Researcher: A phenylalanine in a loop marks one edge of this site on bacterial large ribosomal subunit protein uL5, beside a stretch of beta sheet.

The target is: MADAYTPRFRKLYDETIVKAMTEKFGYKNHMEVPKITKIVLNMGVGEATQDKKKVEQAALEMTKIAGQKAVITKAKKSIAQFKLREGMPIGAKVTLRRERMYEFLDRFVTIALPRVRDFRGLNPKSFDGRGNYATGLKEQLIFPEISYDSVDKIRGMDVIVATTAKTDDEARELLRLFGFPFPADNEDQKQAA

The starting minibinder is: MVEELLEKYLKTVEEYVKQGKSYGELMDEVGSNKEDFSKFSIDELEEFAILLNVIYEEVKAEQ

The two are predicted to dock like this:
């Protein structure tokens, strides 16, 4: 029975990345191959105590970027030195999984990252030692879903990629095969020429 | 533990904002210190990143 639609990057994972990872790391069966489990997007709002509409705007922008309704994040506990109070809205977050995750991943690496001015690649060291990756973006405007005219303030964002990889080396190669532009990728292209 | 790591980076956040460096540049610096995250669960990593971004934007708004 044929599927009506499968995200391009899900096909890439199933048809190409699993094989390439197996060849490099010597996995014994398909279930051992690392996969991406979720992508978390976050946009913090520094002036939320003064203007709650800024948090709502950030949530609307995040919803456009993700294609899924964003949740307003609230401080989980009071942290006096950072002037955070429990329950205080502090930003907007969305967690992407399955099909929407792969659709975002495709747009992120194919469209958004190439729009970054003076982009020199993602930091290949920003893994947590457990196969998870986190990076910060200068501005939300790199996403085509965001119109310059609709933005009241340029804000930085977090992009967090969780994987089932056991080591950072496995996670880094997984993301590289999905098209994450780590600096070493340019050397591979030169060698292939 | 998240709180303690945020305290470690507070001065760096202030310096980066003062110098006009982006949140992306800040996260590249923080992410290069992976030993700081070796004990974190994925939930703690998410919490740290969210709070670091909020603090960065708060300091930036004060400029």
């Amino acid at each position: 029975m044929a599927d009506a639609y499968t995200p391009r990057f899900r096909k890439l994972y199933d048809e190409t990345i699993v094989k390439a990872m197996t060849e490099k790391f010597g996995y014994k069966n398909h279930m051992e191959v690392p996969k991406i489990t979720k992508i978390v997007l976050n946009m913090g709002v520094g002036e939320a105590t003064q203007d709650k509409k800024k948090v709502e705007q950030a949530a609307l922008e995040m919803t456009k970027i993700a294609g899924q309704k964003a949740v307003i994040t609230k401080a989980k506990k009071s942290i006096a030195q950072f002037k955070l109070r429990e329950g205080m809205p502090i930003g907007a977050k969305v967690t992407l999984r399955r099909e929407r995750m792969y659709e975002f991943l495709d747009r992120f690496v194919t469209i958004a990252l190439p729009r970054v001015r003076d982009f020199r690649g993602l930091n290949p060291k920003s893994f947590d030692g457990r196969g998870n990756y986190a990076t910060g973006l200068k501005e939300q405007l790199i996403f085509p879903e965001i119109s310059y005219d609709s933005v009241d303030k340029i804000r930085g964002m977090d992009v967090i990629v969780a994987t089932t990889a056991k080591t950072d080396d496995e996670a880094r190669e997984l993301l590289r095969l999905f098209g994450f532009p780590f600096p070493a990728d340019n050397e591979d292209q030169k060698q292939a020429a | 533990m998240v709180e303690e790591l945020l305290e470690k980076y507070l001065k760096t956040v202030e310096e980066y904002v003062k110098q006009g460096k982006s949140y992306g540049e800040l996260m590249d610096e923080v992410g290069s210190n992976k030993e700081d995250f070796s004990k974190f669960s994925i939930d703690e990593l998410e919490e740290f990143a969210i709070l670091l971004n909020v603090i960065y934007e708060e300091v930036k708004a004060e400029q």

How do they meet?

Modeller: Every structure and outcome here is a prediction, with no experiment behind it. The binder's first helix meets that phenylalanine, the target's F82. Its second and fourth helices lie against the sheet, and its third reaches the target's loop around D128.

Researcher: What does L10→Q/I50→M do?

Modeller: It makes a better predicted binder and becomes the parent sequence. In the first helix, Q10 keeps contact with the target's F82 and hydrogen-bonds to its Q81. In the fourth, I50 rests against the target's N42, whereas the longer, flexible M50 also reaches M43, T73, I90 and G91. Either substitution could be responsible.

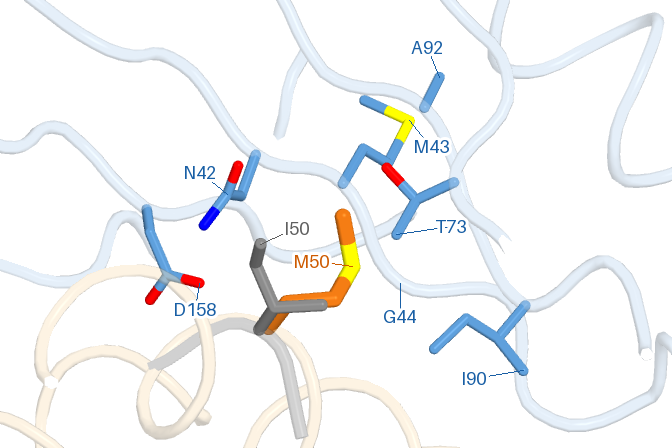
I50→M beside the target's N42, M43, T73 and I90, with the old side chain gray, the new one orange and target residues blue. These views use one predicted model apiece and draw its polar contacts as dashes; the description keeps to bonds found in a majority of the models.

Researcher: And S22→Q/M50→N?

Modeller: Computed binding goes down sharply. Loop residue Q22 only grazes the target's K138, which serine lies against. N50 hydrogen-bonds to the target's N42 and T73 but loses M43 and G91. A short amide probably fills this partly nonpolar patch less well than methionine.

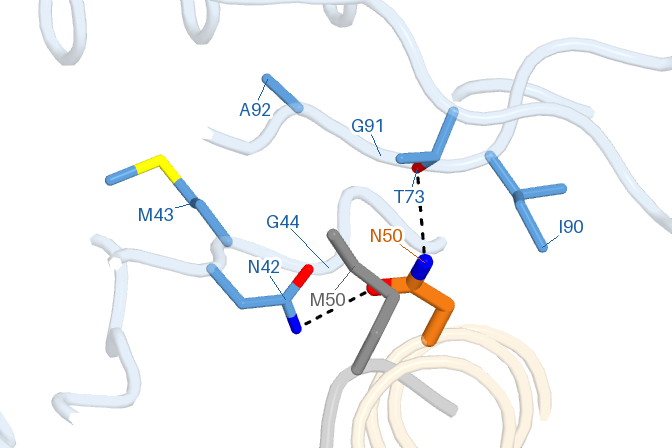
M50→N among the target's N42, M43, T73 and I90.

Researcher: What about Y23→I/E58→Q?

Modeller: This is a much poorer predicted binder. Y23, in the second helix, covers the target's G136, G156 and M157 and hydrogen-bonds to D158. Isoleucine has no hydroxyl and retains only G156. In the fourth helix, Q58 adds a hydrogen bond to the target's F82 backbone, so I suspect the missing tyrosine.

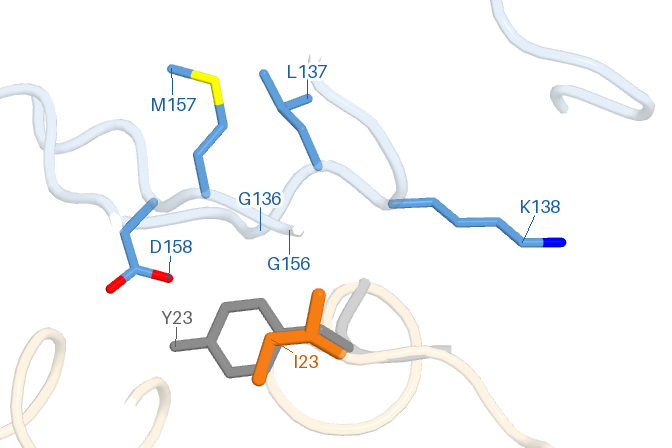
Y23→I near the target's G136, G156, M157 and D158.

Researcher: How does Y23→N/K34→F fare?

Modeller: Computed binding goes down. N23 hydrogen-bonds to the target's D158 and M157 backbone, but lacks the ring's broad contact. In the third helix, F34 trades a salt bridge with the target's D168 for contact with S126 through D128 and A134. Either change could carry the cost.

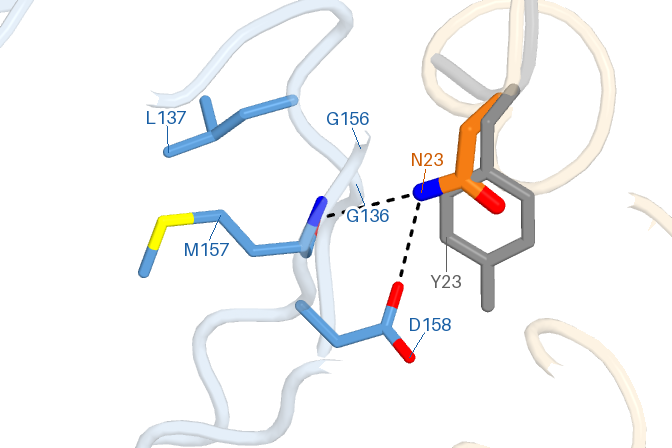
Y23→N beside the target's M157 and D158.

Researcher: And Y23→K/F37→W/S38→N/E58→K?

Modeller: The variant is a far poorer predicted binder. K23 engages the target's G156 but not D158, despite their opposite charges. In the third helix, W37 shifts from the target's D128 to S126 and F127, and N38 loses a backbone hydrogen bond to R130. K58 still meets the target's G46. The losses are too scattered to blame one substitution.

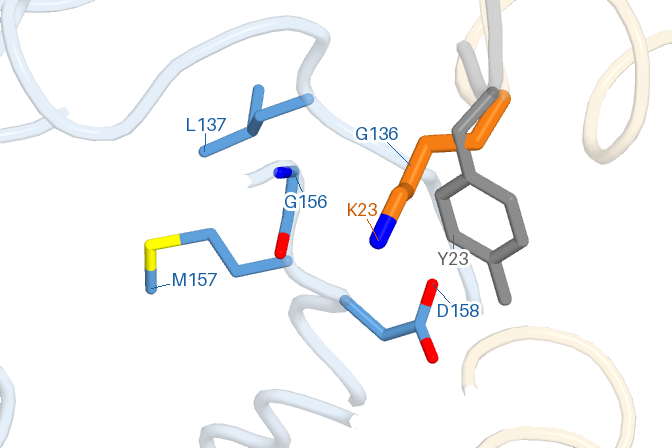
Y23→K near the target's G156, M157 and D158.

Researcher: What happens with S22→F/S32→L/E46→I/V54→I?

Modeller: Computed binding goes down a long way. F22 and I54 keep their predecessors' partners. L32, in the second helix, exchanges a hydrogen bond with the target's N123 for contact around F127 and A134. In the fourth, I46 still touches the target's V40 and I160 but cannot form glutamate's salt bridges to K38 and K93, a plausible cost.

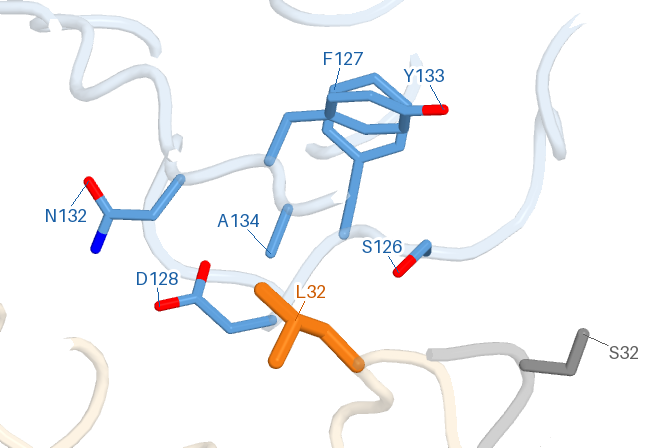
S32→L by the target's S126, F127, D128 and A134, with the old binder laid onto the new pose.

Researcher: What does F40→L/E58→Q give?

Modeller: A better predicted binder, which takes over as the parent sequence. Loop residue L40 keeps its backbone hydrogen bond to the target's R130, while the binder's F37 gains contact with the target's S126 and A134. Q58 again bonds to the target's F82 backbone. An amide can donate a hydrogen bond where a carboxylate cannot, which may help, though the two substitutions share the credit.

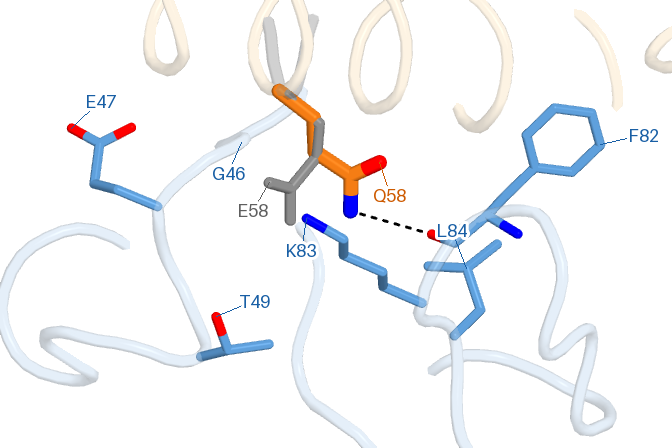
E58→Q beside the target's G46 and F82.

Researcher: How about Y23→N/G31→L/E46→F/Q58→F?

Modeller: Computed binding goes down steeply, and the binder shifts position. L31, in the second helix, gains contact with the target's S126, D128 and A134, and F58 with its V45, L84 and I90. But the tyrosine ring is gone, F46 forfeits the salt bridges, and F58 loses the backbone bond. The added nonpolar contact apparently cannot compensate.

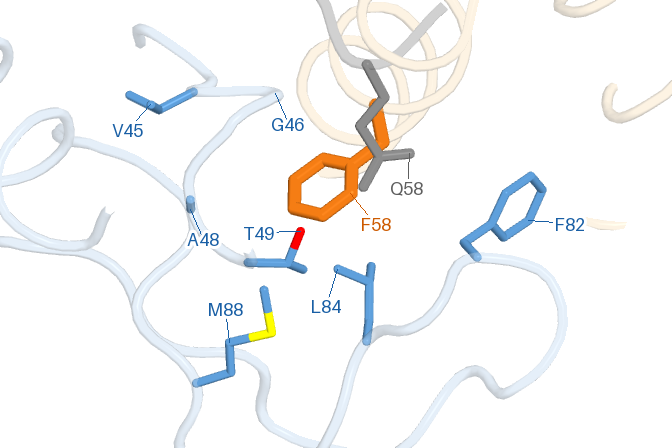
Q58→F among the target's V45, G46, T49 and L84.

Researcher: And A49→T/I55→V, both in the fourth helix?

Modeller: Computed binding holds about level, so the parent sequence stays. The binder's T49 remains against the target's D158, reaches I160 and hydrogen-bonds to N42. The smaller V55 still touches the target's F82. The extra contacts bring no net gain.

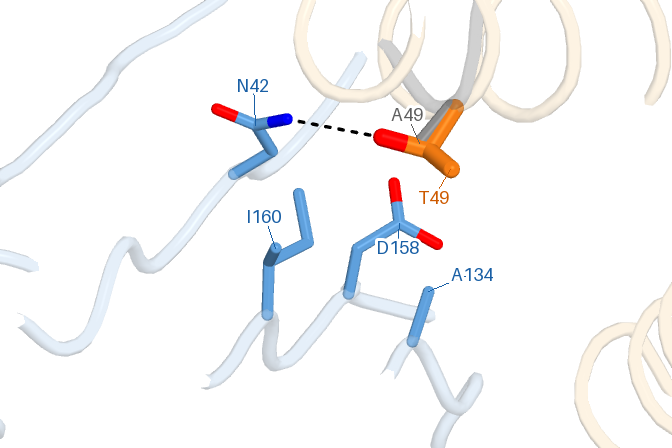
A49→T near the target's N42, D158 and I160.

Researcher: What of M27→N/S32→L, in the second helix?

Modeller: That is a poorer predicted binder. N27 gives up contact with the target's A134 while hydrogen-bonding to D158 and the G136 backbone. L32 again loses the bond to the target's N123 and settles against S126, D128 and A134, the very residues the binder's F37 now loses. Leucine may be displacing its neighbor.

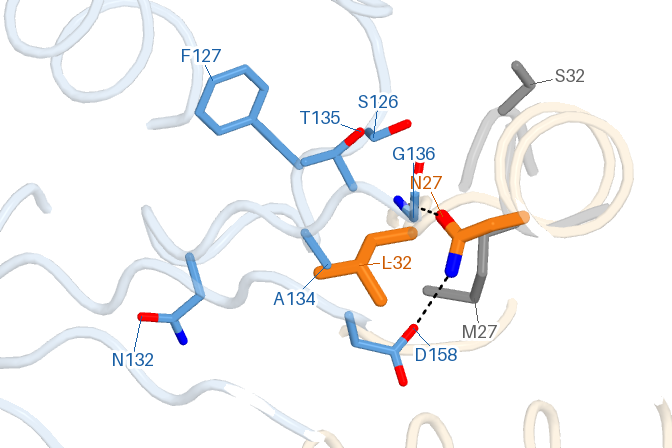
S32→L/M27→N near the target's S126, A134, G136 and D158, with the old binder laid onto the new pose.

Researcher: How does I42→F/E62→Q compare?

Modeller: Predicted binding is essentially unchanged, and neither substitution is kept. In the fourth helix, F42 extends beyond the target's N132 to K38, V40, I160 and A162. Meanwhile the binder's E46 loses its salt bridge to the target's K38, and Q62 loses the one to K83. Gains and losses may cancel.

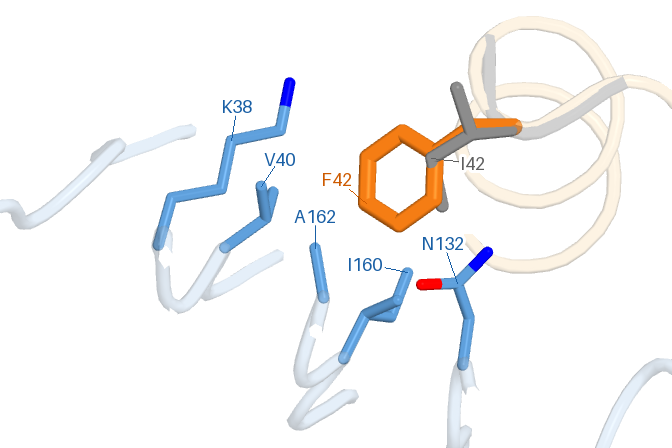
I42→F against the target's K38, V40, N132, I160 and A162.

Researcher: And E3→D/Y23→L/D28→E/E57→Q?

Modeller: Computed binding goes down heavily. D3 keeps the salt bridge to the target's K77 but falls short of I79, and E28 loses a backbone bond to N123. L23 loses the target's G136 and D158. In the fourth helix, neutral Q57 loses the salt bridge to the target's K153 and a bond to the G156 backbone. Any of these could contribute.

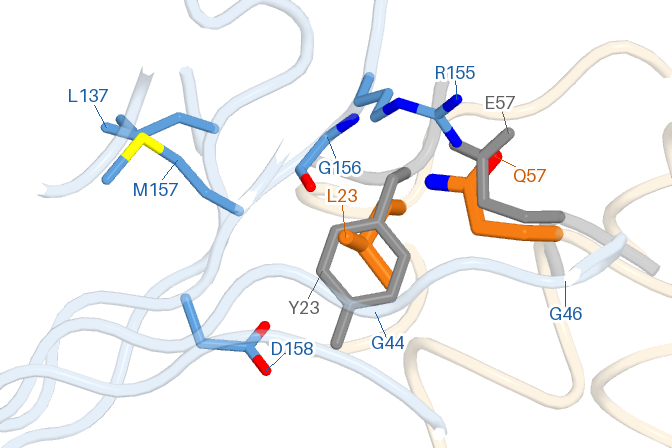
Y23→L/E57→Q around the target's G44, R155, G156 and D158.

Researcher: What about M27→F/M50→F?

Modeller: It is neither a better nor a poorer predicted binder, and the parent sequence stands. F27 meets the same target stretch, A134 through G136, and F50 covers much the same patch as methionine. Taken with the asparagine variants, this suggests both positions suit large nonpolar side chains.

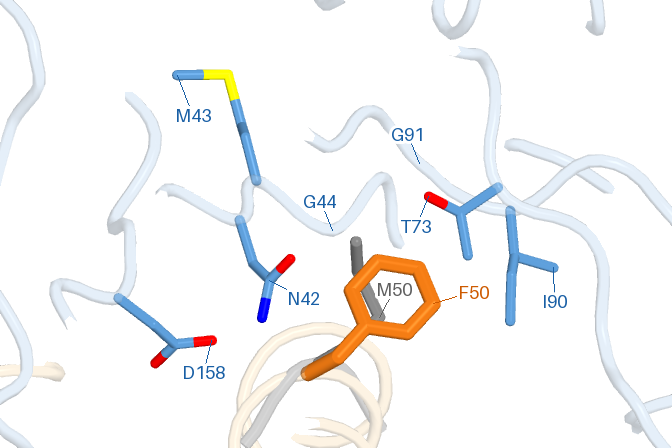
M50→F among the target's N42, M43, G44, T73 and I90.

Researcher: What comes of E7→I/F37→M/N53→Q/A61→M?

Modeller: Computed binding goes up, making this the parent sequence. I7 offers the target's F82 a nonpolar neighbor, while M37 keeps only D128. In the fourth helix, the longer Q53 hydrogen-bonds to the target's backbone at G44 as well as G156, and M61 reaches G46 and E47, where alanine has no steady contact. Glycines leave backbone accessible, which may suit these longer side chains, but no substitution is isolated.

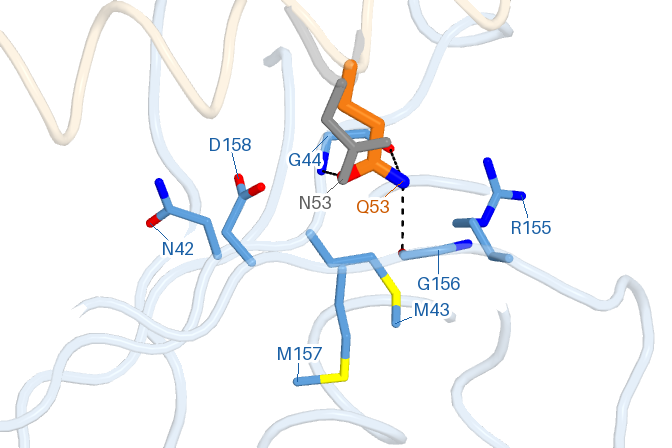
N53→Q between the target's G44 and G156.

Researcher: And K34→L/E62→Q?

Modeller: Computed binding hardly moves, so neither is adopted. L34 touches the target's D128, giving up the salt bridge to D168 but also escaping the like charge of R172. Q62 again loses the bridge to the target's K83. Neither bridge appears essential.

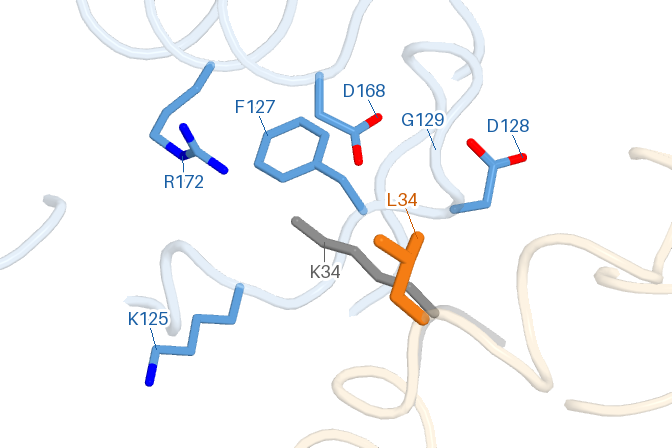
K34→L near the target's D128, D168 and R172.

Researcher: What does Q10→N/I55→V do?

Modeller: Predicted binding stays much the same, as does the parent sequence. The shorter N10 loses the hydrogen bond to the target's Q81, but it and V55 both still touch F82. That bond seems dispensable.

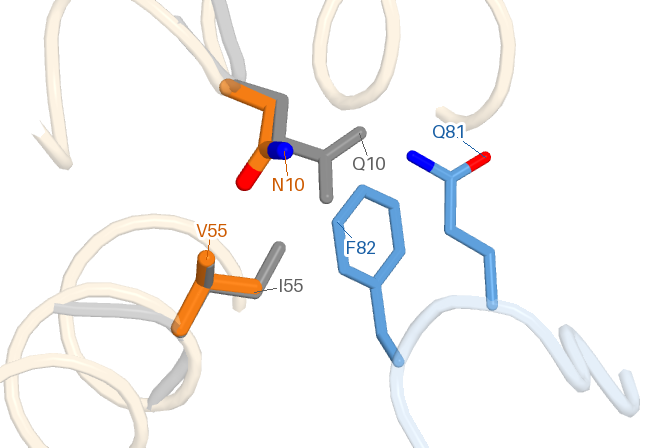
Q10→N/I55→V beside the target's Q81 and F82.

Researcher: Which design is best overall?

Modeller: The one carrying E7→I/L10→Q/F37→M/F40→L/I50→M/N53→Q/E58→Q/A61→M. It is a far better predicted binder than the start, with a confidently modelled interface.

Its sequence is: MVEELLIKYQKTVEEYVKQGKSYGELMDEVGSNKEDMSKLSIDELEEFAMLLQVIYEQVKMEQ

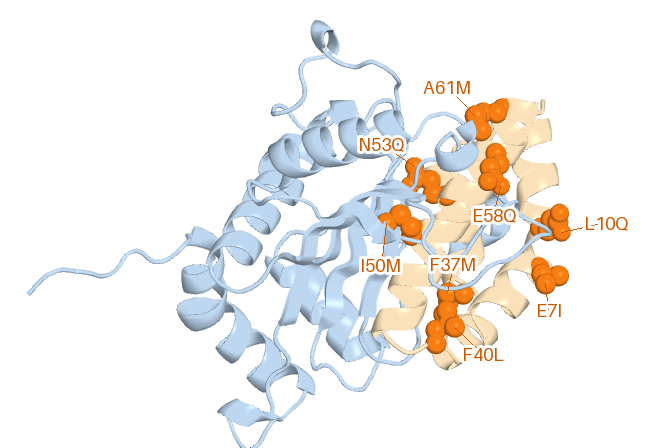
The final complex, with the target pale blue, the binder pale orange and side chains that differ from the start as orange spheres.

Researcher: So what does this target want from a binder?

Modeller: The predictions favor a large nonpolar residue at binder position 50, methionine or phenylalanine, over the target's N42, T73 and I90. They favor tyrosine at 23, lying against the target's G156 and bonding to D158, and glutamate at 46, between its K38 and K93. Every variant replacing either of those two loses ground, though always alongside other substitutions.

The best model also surrounds the target's F82 with the binder's L6, I7, Q10 and I55. It uses glutamines at 53 and 58 to bond to target backbone, and methionine at 61 to reach the target's G46 and E47. The binder's charges at 34 and 62 look negotiable.

The predictions argue against asparagine at 27 or 50, leucine at 32, and giving up the polar contacts of 23 and 46 for extra nonpolar surface.